Q: The target is a transcriptional antiterminator from Clostridium: MDLTLRLKLLKDGAQIDEDTYNNLLKIIESFKKDFQIELSEENGGMFITHLAVALERIKKKELVEPIEELIFEEVRNDKNFKKANDILGSLENDINISVPEVERPFILMHIVTLLSK

The starting nanobody, numbered sequentially along the chain, is: QVKLEESGGGLVQAGRSLRLSCAASEHTSDIFFIGWFRQAPGKERESVAVIIWLLGRTSYADSVKGRFTISRDNAKKTLYLQMNSLKPEDTAVYYCAARDVNAGRYDSWGQGTQVTVSS

Modelled complex:
């Protein structure tokens, strides 16, 4: 199963709207083209599902509880943190959505994991 | 929803050890991290030790590094906190908690277990 089928199921199940579906497709393409990471169900299913839910929260202006500093310290100290942060900034530009500061650590954790492969 | 139950607290003399247990009633596949937290009277709850699933790492508060060890027995669905060289400032109610990646909040908090360290 590829990630496109996962996204279609999320949309058909009304967990994401058409706009979010298209933004997630752009993100998947950007990882392949710009960062040479081919997202799959195995390496990217959890990440893409998290992004789907997070993007819908952002549209609804819903807040999440901040990440614990103890945990975010592990993300900031990852050797790939700077690159992960640059990637997230690039993705924000691609979809023209600014990720709230409270959401960024959770997304960055996924990206550093993808980069350490 | 995961139900969490802490045990193993008690009154202990400084310099001694305790081992806390946290039993989970059900396994969750979408846990982002799970860990131990504590709250002393009149203070805010703080993170003590966590297992971060996605990174495959553990992390400890500076105040407990080298003294506390977090571990998990997947077969028993149990999280442990081994607390060595206890100090009076470790006195607190200790909680285990898990955070779901998708929910953006903690799934549930346990009832807590009191640890009291006498000098």
């Amino acid at each position: 199963m590829d990630l496109t089928l996962r996204l279609k199921l999320l949309k058909d199940g009304a967990q994401i709207d058409e706009d979010t579906y298209n933004n997630l497709l752009k993100i998947i393409e950007s990882f392949k083209k710009d960062f040479q990471i081919e997202l799959s169900e195995e390496n990217g299913g959890m990440f893409i599902t998290h992004l789907a839910v997070a993007l819908e929260r952002i549209k609804k202006k819903e807040l999440v509880e901040p990440i614990e500093e103890l945990i975010f310290e592990e993300v900031r100290n990852d050797k790939n943190f700077k690159k992960a942060n640059d990637i997230l900034g690039s993705l924000e530009n691609d979809i023209n959505i600014s990720v709230p500061e409270v959401e960024r650590p959770f997304i960055l954790m996924h990206i550093v994991t993808l980069l350490s492969k | 929803q995961v139900k969490l139950e802490e045990s193993g607290g008690g009154l202990v003399q400084a310099g001694r050890s305790l081992r806390l247990s946290c039993a989970a009633s059900e396994h969750t596949s979408d846990i982002f991290f799970i860990g131990w937290f504590r709250q002393a009277p009149g203070k805010e709850r703080e993170s003590v030790a966590v297992i971060i699933w996605l990174l495959g790492r553990t992390s400890y508060a500076d105040s407990v590094k080298g003294r506390f060890t977090i571990s998990r027995d997947n077969a028993k669905k149990t999280l442990y906190l081994q607390m060595n060289s206890l100090k009076p400032e470790d006195t607190a109610v200790y909680y285990c908690a898990a955070r779901d990646v998708n929910a953006g909040r903690y799934d549930s908090w346990g009832q807590g277990t009191q640890v009291t360290v006498s000098s």

A: All structures and effects on binding here are model predictions, with no assay behind them.

Q: What does V to L at position 101, in the binder's CDR3, do?

A: It ties in silico with the starting design, which remains the reference, the best design so far. V101 only grazes target H50, whereas L101 hydrogen-bonds to it through the backbone. Binder G104 and R105 lose their contacts with target E65, which may offset that bond.

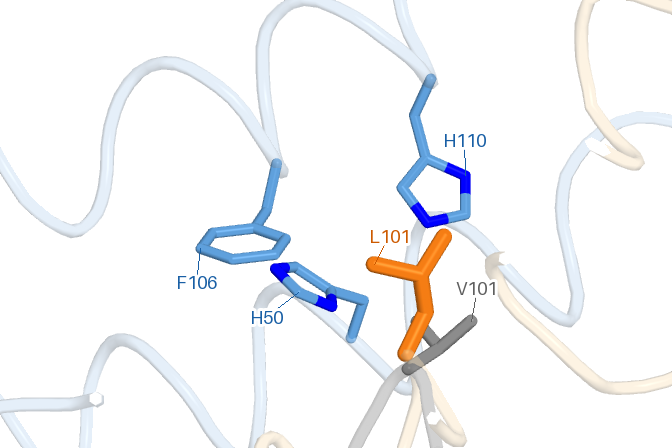
V to L at position 101, with the old side chain gray, the new one orange, and target H50, F106 and H110 blue. Each close-up shows one of several predicted models, with close polar atoms joined by dashes; the description keeps to bonds found in a majority of the models.

Q: And S to T at position 59, in CDR2?

A: This outperforms the reference in silico and is carried forward. Both residues rest against target L70 and E74, but serine's hydrogen bond to the L70 backbone is absent in this model, as is binder V50's contact with L70. Threonine adds a methyl group, yet the contacts do not explain the gain.

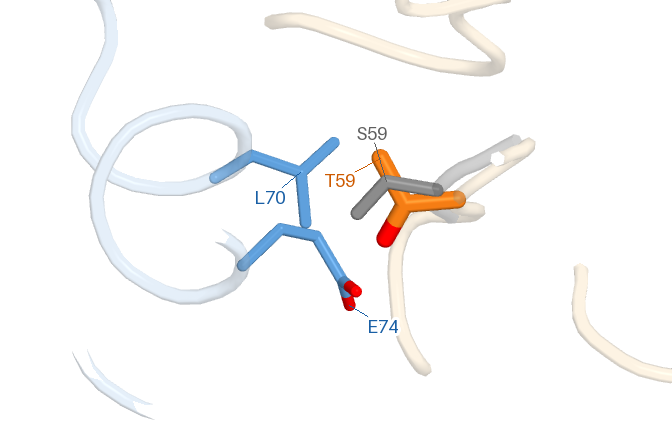
S to T at position 59, beside target L70 and E74.

Q: What about D to K at position 30, in CDR1?

A: The two are about level by the score, so D30 stays. Aspartate touches target M46, while lysine finds no lasting partner, and binder V101 gains a backbone hydrogen bond to target H50. The charge at position 30 seems to matter little.

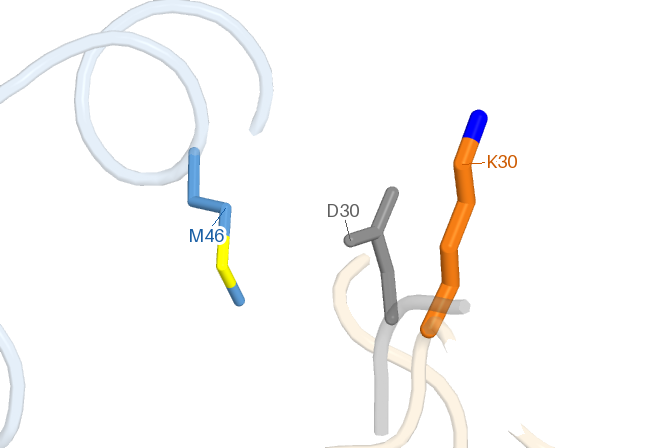
D to K at position 30, near target M46.

Q: How does R to V at position 57, in the binder's CDR2, fare?

A: It brings a predicted loss and is dropped. Arginine forms salt bridges with target E74 and D78 and hydrogen-bonds to the E74 backbone. Valine merely leans on E74. Binder L55 gains contact with target V75, but that apparently cannot replace a positive charge facing this acidic patch.

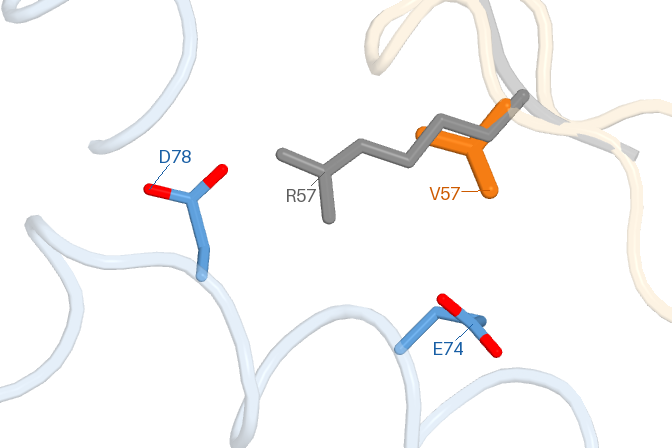
R to V at binder position 57, with target E74 and D78.

Q: What happens with L to K at position 55, also in CDR2?

A: It is far inferior by the score, and L55 stays. Leucine lies against target E74 and M109; with lysine, the binder cannot be placed reliably on the target. A charge may be poorly tolerated beside the nonpolar M109, though there are no new contacts to check that against.

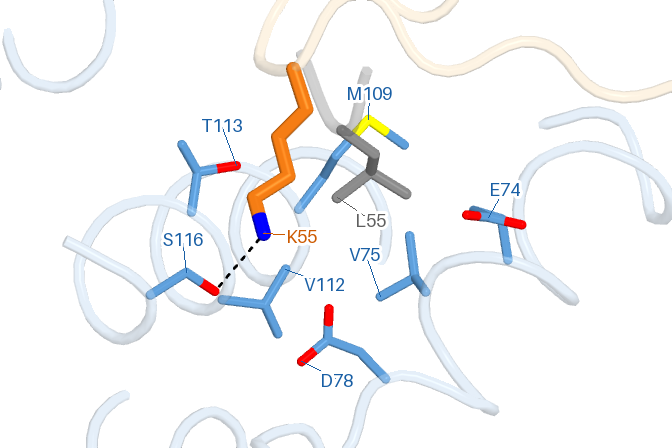
L to K at position 55, with target residues including E74, V75, M109 and V112.

Q: Suppose I to V at position 52 accompanies L to K at position 55 in that loop?

A: The pair underperforms heavily in silico, and neither is kept. In the reference, I52 sits against target I71, E74 and M109, sharing the latter two with binder L55. The variant has no dependable bound arrangement. K55 alone already does this, so the effect of the smaller valine is unknown.

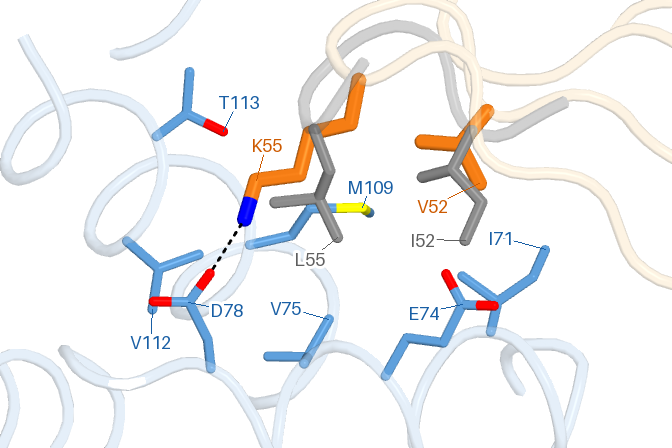
I to V at position 52 and L to K at position 55, with target residues including I71, E74 and M109.

Q: What comes of N to G at position 102, in CDR3?

A: A predicted gain, and G102 joins T59 in the reference. The backbone keeps its hydrogen bond to the target's R57 and adds one to target H50. Removing the side chain may let the loop settle closer.

Elsewhere, binder F33 reaches target F106 and M109, binder L54 trades its backbone bond to target T113 for a packing contact, and binder L55 loses touch with target E74.

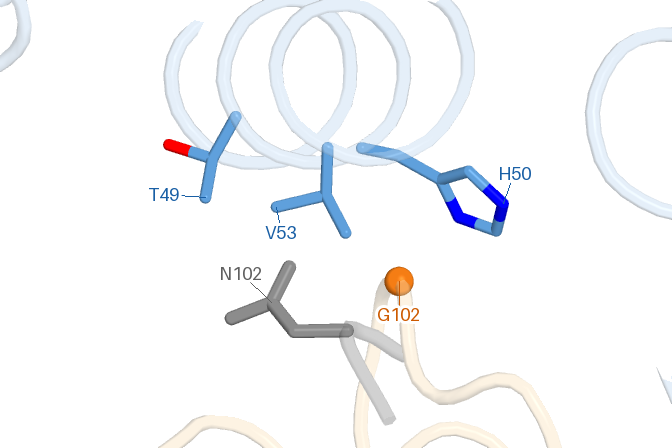
N to G at position 102, near target T49, H50 and V53.

Q: How about R to L at binder position 57 together with R to S at position 99, in CDR3?

A: The predicted loss is large, so both arginines stay. Binder R57 pairs with target E74 and D78, while R99 bonds to the target's E65 backbone and lies along E65 and F106. Without them, no trustworthy complex emerges. Removing positive charges from an acidic interface is a plausible cause, but this trial cannot divide the blame.

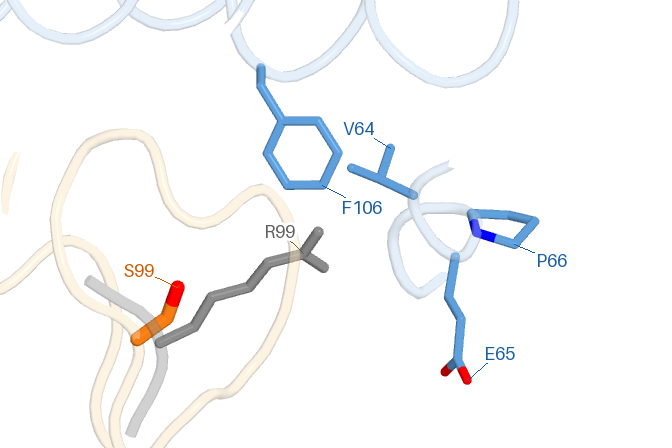
R to S at position 99, with target V64, E65, P66 and F106.

Q: And V to Y at position 101?

A: By the score it is far inferior, and it is discarded. In the current reference, valine touches target M46 and H50; tyrosine keeps only M46. Binder F33 loses target M109, and T59 loses target I71 and a bond to the L70 backbone that the reference now shows.

New hydrogen bonds, from T59 to target E74 and from R99 to the target's P66 backbone, do not compensate. Since leucine is tolerated here, the larger ring may be shifting the binder.

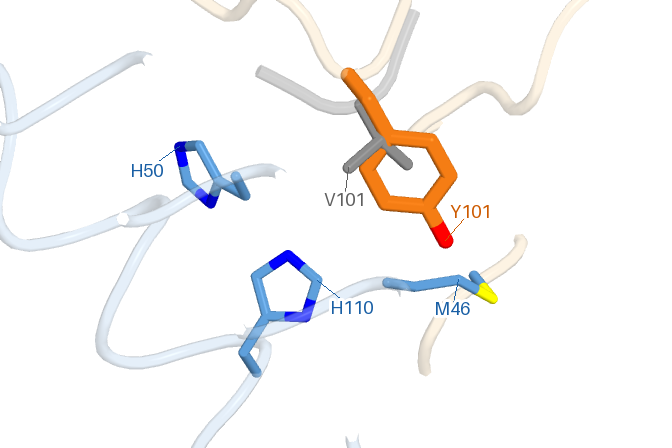
V to Y at position 101, beside target M46, H50 and H110.

Q: In CDR1, what follows from D to S at position 30 plus F to A at position 32?

A: Little changes in silico, and the reference stands. S30 only brushes target M46, which aspartate rests against. A32 gives up the ring's contacts with target H50, F106, M109 and H110, and binder F33 loses target I67. The contacts do not explain why this costs so little: a residue can touch a broad surface without being essential.

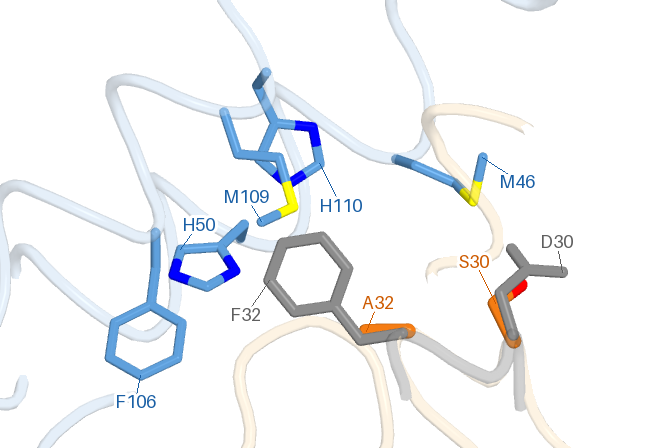
D to S at position 30 and F to A at position 32, with target M46, H50, F106, M109 and H110.

Q: What does G to W at position 102 do?

A: It underperforms the reference in silico, so glycine stays. Tryptophan touches target T49 and V53 and keeps the backbone bond to target R57, but loses the one to H50. Binder R99 gains a bond to the target's P66 backbone, while F33 loses target M109 and T59 loses target I71 and its L70 bond. These shifts resemble those with Y101, suggesting that bulk here unsettles the other loops.

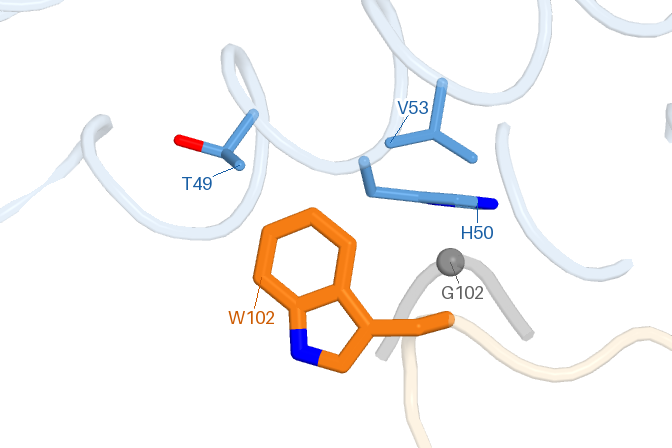
G to W at position 102, near target T49, H50 and V53.

Q: What about L to F at position 54, in CDR2, with R to K at position 99?

A: Together they give a predicted loss and are set aside. Phenylalanine keeps leucine's contacts with target M109, H110 and T113 and adds M46. Lysine scarcely reaches target E65 and F106 and lacks arginine's bond to the E65 backbone. Binder R57 also loses its bond to the target's E74 backbone. Lysine's shorter reach could be responsible, but neither mutation is tested alone.

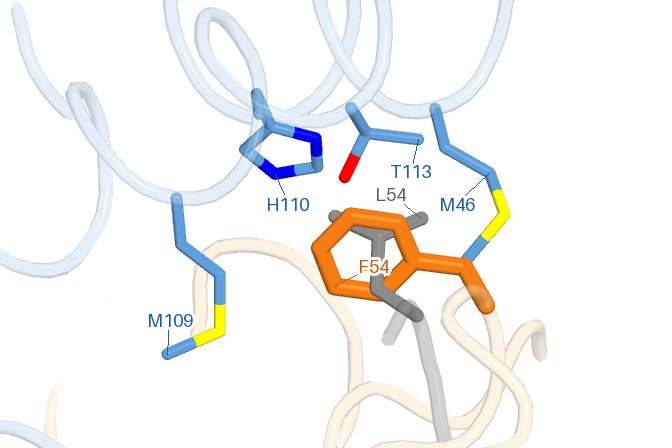
L to F at position 54, with target M46, M109, H110 and T113.

Q: How does F to L at position 33, in CDR1, compare?

A: It is inferior by the score, and F33 stays. The ring spans target I67, I71, F106 and M109, whereas leucine reaches only I71. Both are hydrophobic, so this patch probably needs the breadth of the ring.

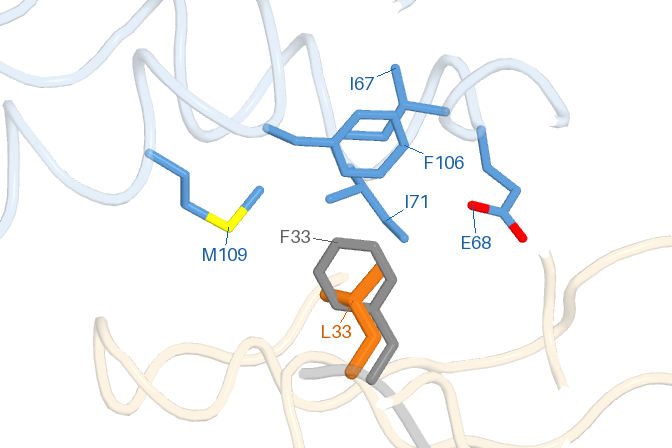
F to L at position 33, among target I67, E68, I71, F106 and M109.

Q: And R to K at binder position 57?

A: No real change is predicted, and arginine is retained. Lysine keeps the salt bridge to target E74, though it loses the one to D78 and the bond to the E74 backbone. Set beside the loss with valine, this suggests that the positive charge is what matters most.

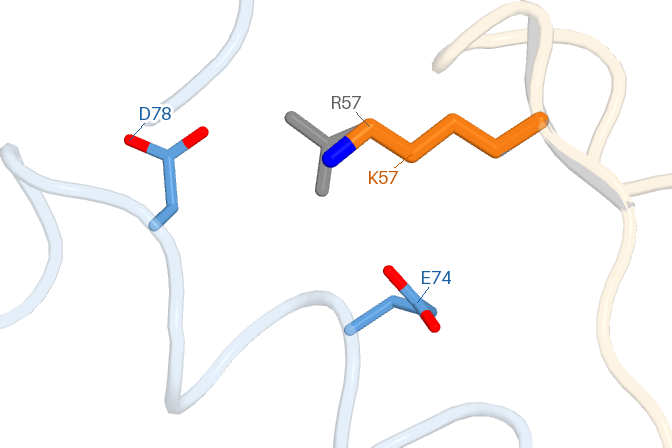
R to K at binder position 57, with target E74 and D78.

Q: In CDR3, what about G to P at position 104 with Y to W at position 106?

A: The pair is superior by the score, and both enter the reference. Proline preserves glycine's backbone-to-backbone bond with target E65 and adds contact with V64. Tryptophan, like tyrosine, lies against target E68 and hydrogen-bonds to it, and it adds a backbone bond to E65. Proline may also stiffen the loop, but neither mutation can be credited separately.

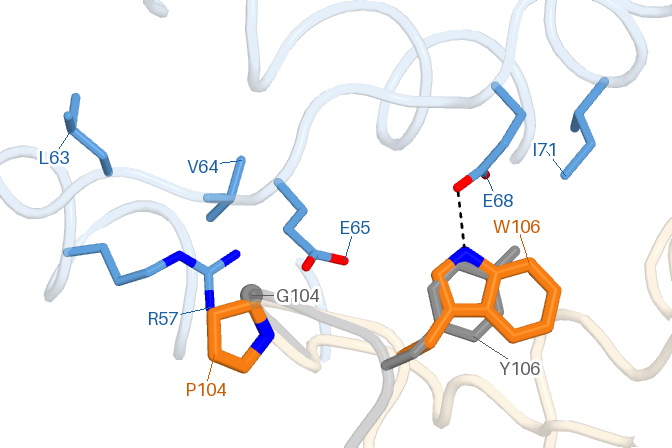
G to P at position 104 and Y to W at position 106, with target residues including V64, E65 and E68.

Q: What is the effect of L to R at position 54?

A: It roughly matches the reference in silico and is not adopted. Arginine leaves leucine's partners, target M109, H110 and T113, for M46. Binder L55 picks up T113, which may soften the change.

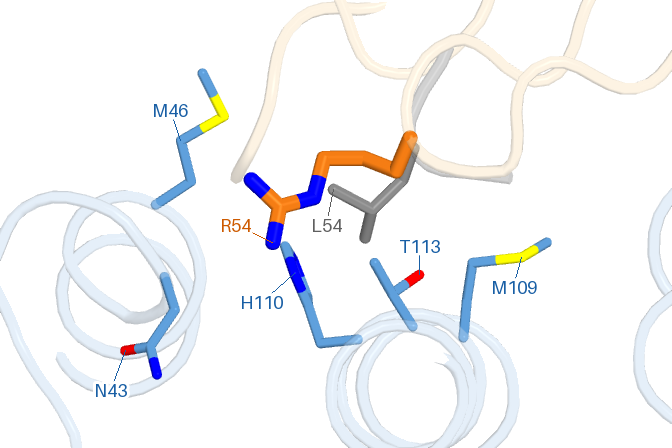
L to R at position 54, with target N43, M46, M109, H110 and T113.

Q: And W to K at position 106?

A: That is a large predicted loss, so W106 stays. Lysine touches target E65 but loses the backbone bond to it and all contact with E68. Binder F33 also loses target F106 and M109. In CDR2, L54 swaps packing against target T113 for a backbone bond, and L55 gains target V75 and V112. Despite the nearby glutamates, a positive charge seems a poor substitute for a ring that donates a hydrogen bond.

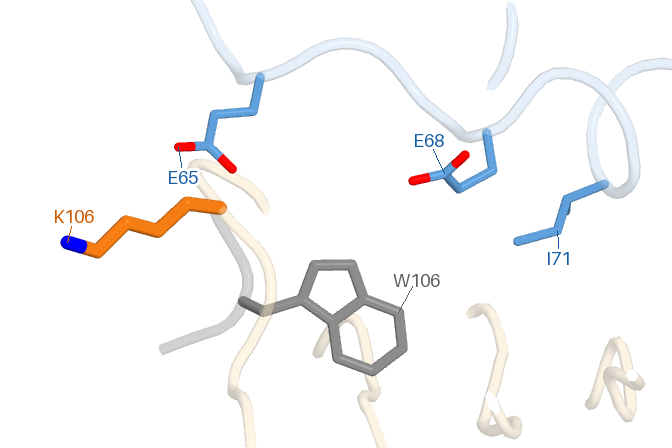
W to K at position 106, near target E65, E68 and I71.

Q: What does R to E at position 105, in CDR3, do?

A: It comes out about even by the score, and R105 remains. Either side chain rests against target E65, though binder L54 loses target T113 in the variant. Arginine makes no salt bridge here, which may be why reversing the charge is tolerated.

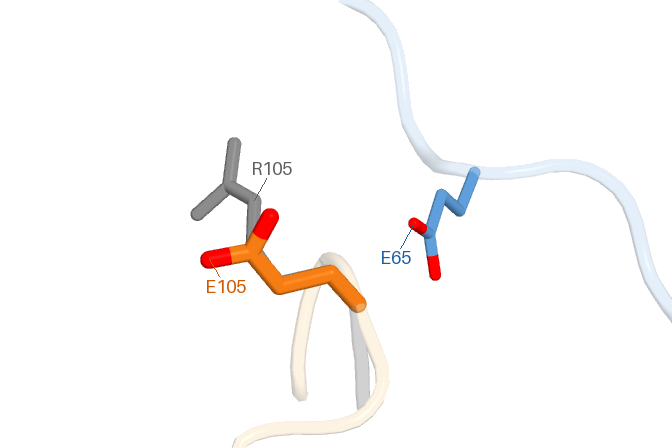
R to E at position 105, beside target E65.

Q: Which design is best overall?

A: The one carrying T59, G102, P104 and W106, which far outperforms the start in silico and has a confidently predicted interface: QVKLEESGGGLVQAGRSLRLSCAASEHTSDIFFIGWFRQAPGKERESVAVIIWLLGRTTYADSVKGRFTISRDNAKKTLYLQMNSLKPEDTAVYYCAARDVGAPRWDSWGQGTQVTVSS

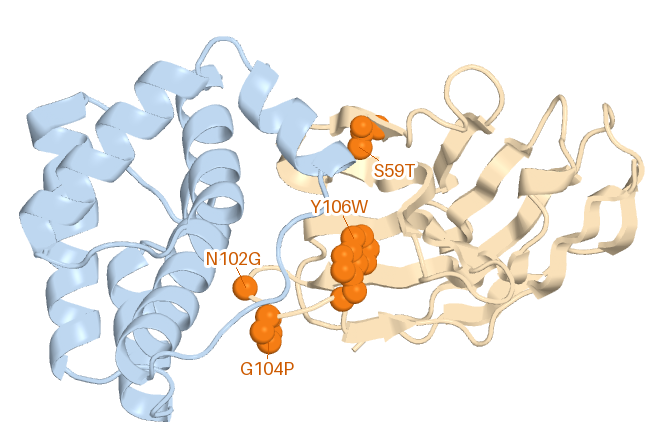
The whole final complex, with the target pale blue, the binder pale orange and side chains that differ from the start as orange spheres.

Q: What does this target want from a binder?

A: The predictions favor nonpolar cover for the target's I67, I71, F106 and M109, with a broad ring at binder position 33 and leucine at 55. At 59 they prefer threonine to serine. They favor a positive charge at binder position 57, facing target E74 and D78, and probably arginine at 99, though that is only changed in pairs. Along target V64, E65 and E68, they favor P104 together with a hydrogen-bonding aromatic, W106.

Near target H50, the modelled preference is for a modest aliphatic side chain at binder position 101 and glycine at 102. Binder positions 30, 32, 54 and 105 appear more forgiving. The predictions argue against large rings at 101 or 102, lysine at 55 or 106, leucine at 33, and an uncharged residue at 57.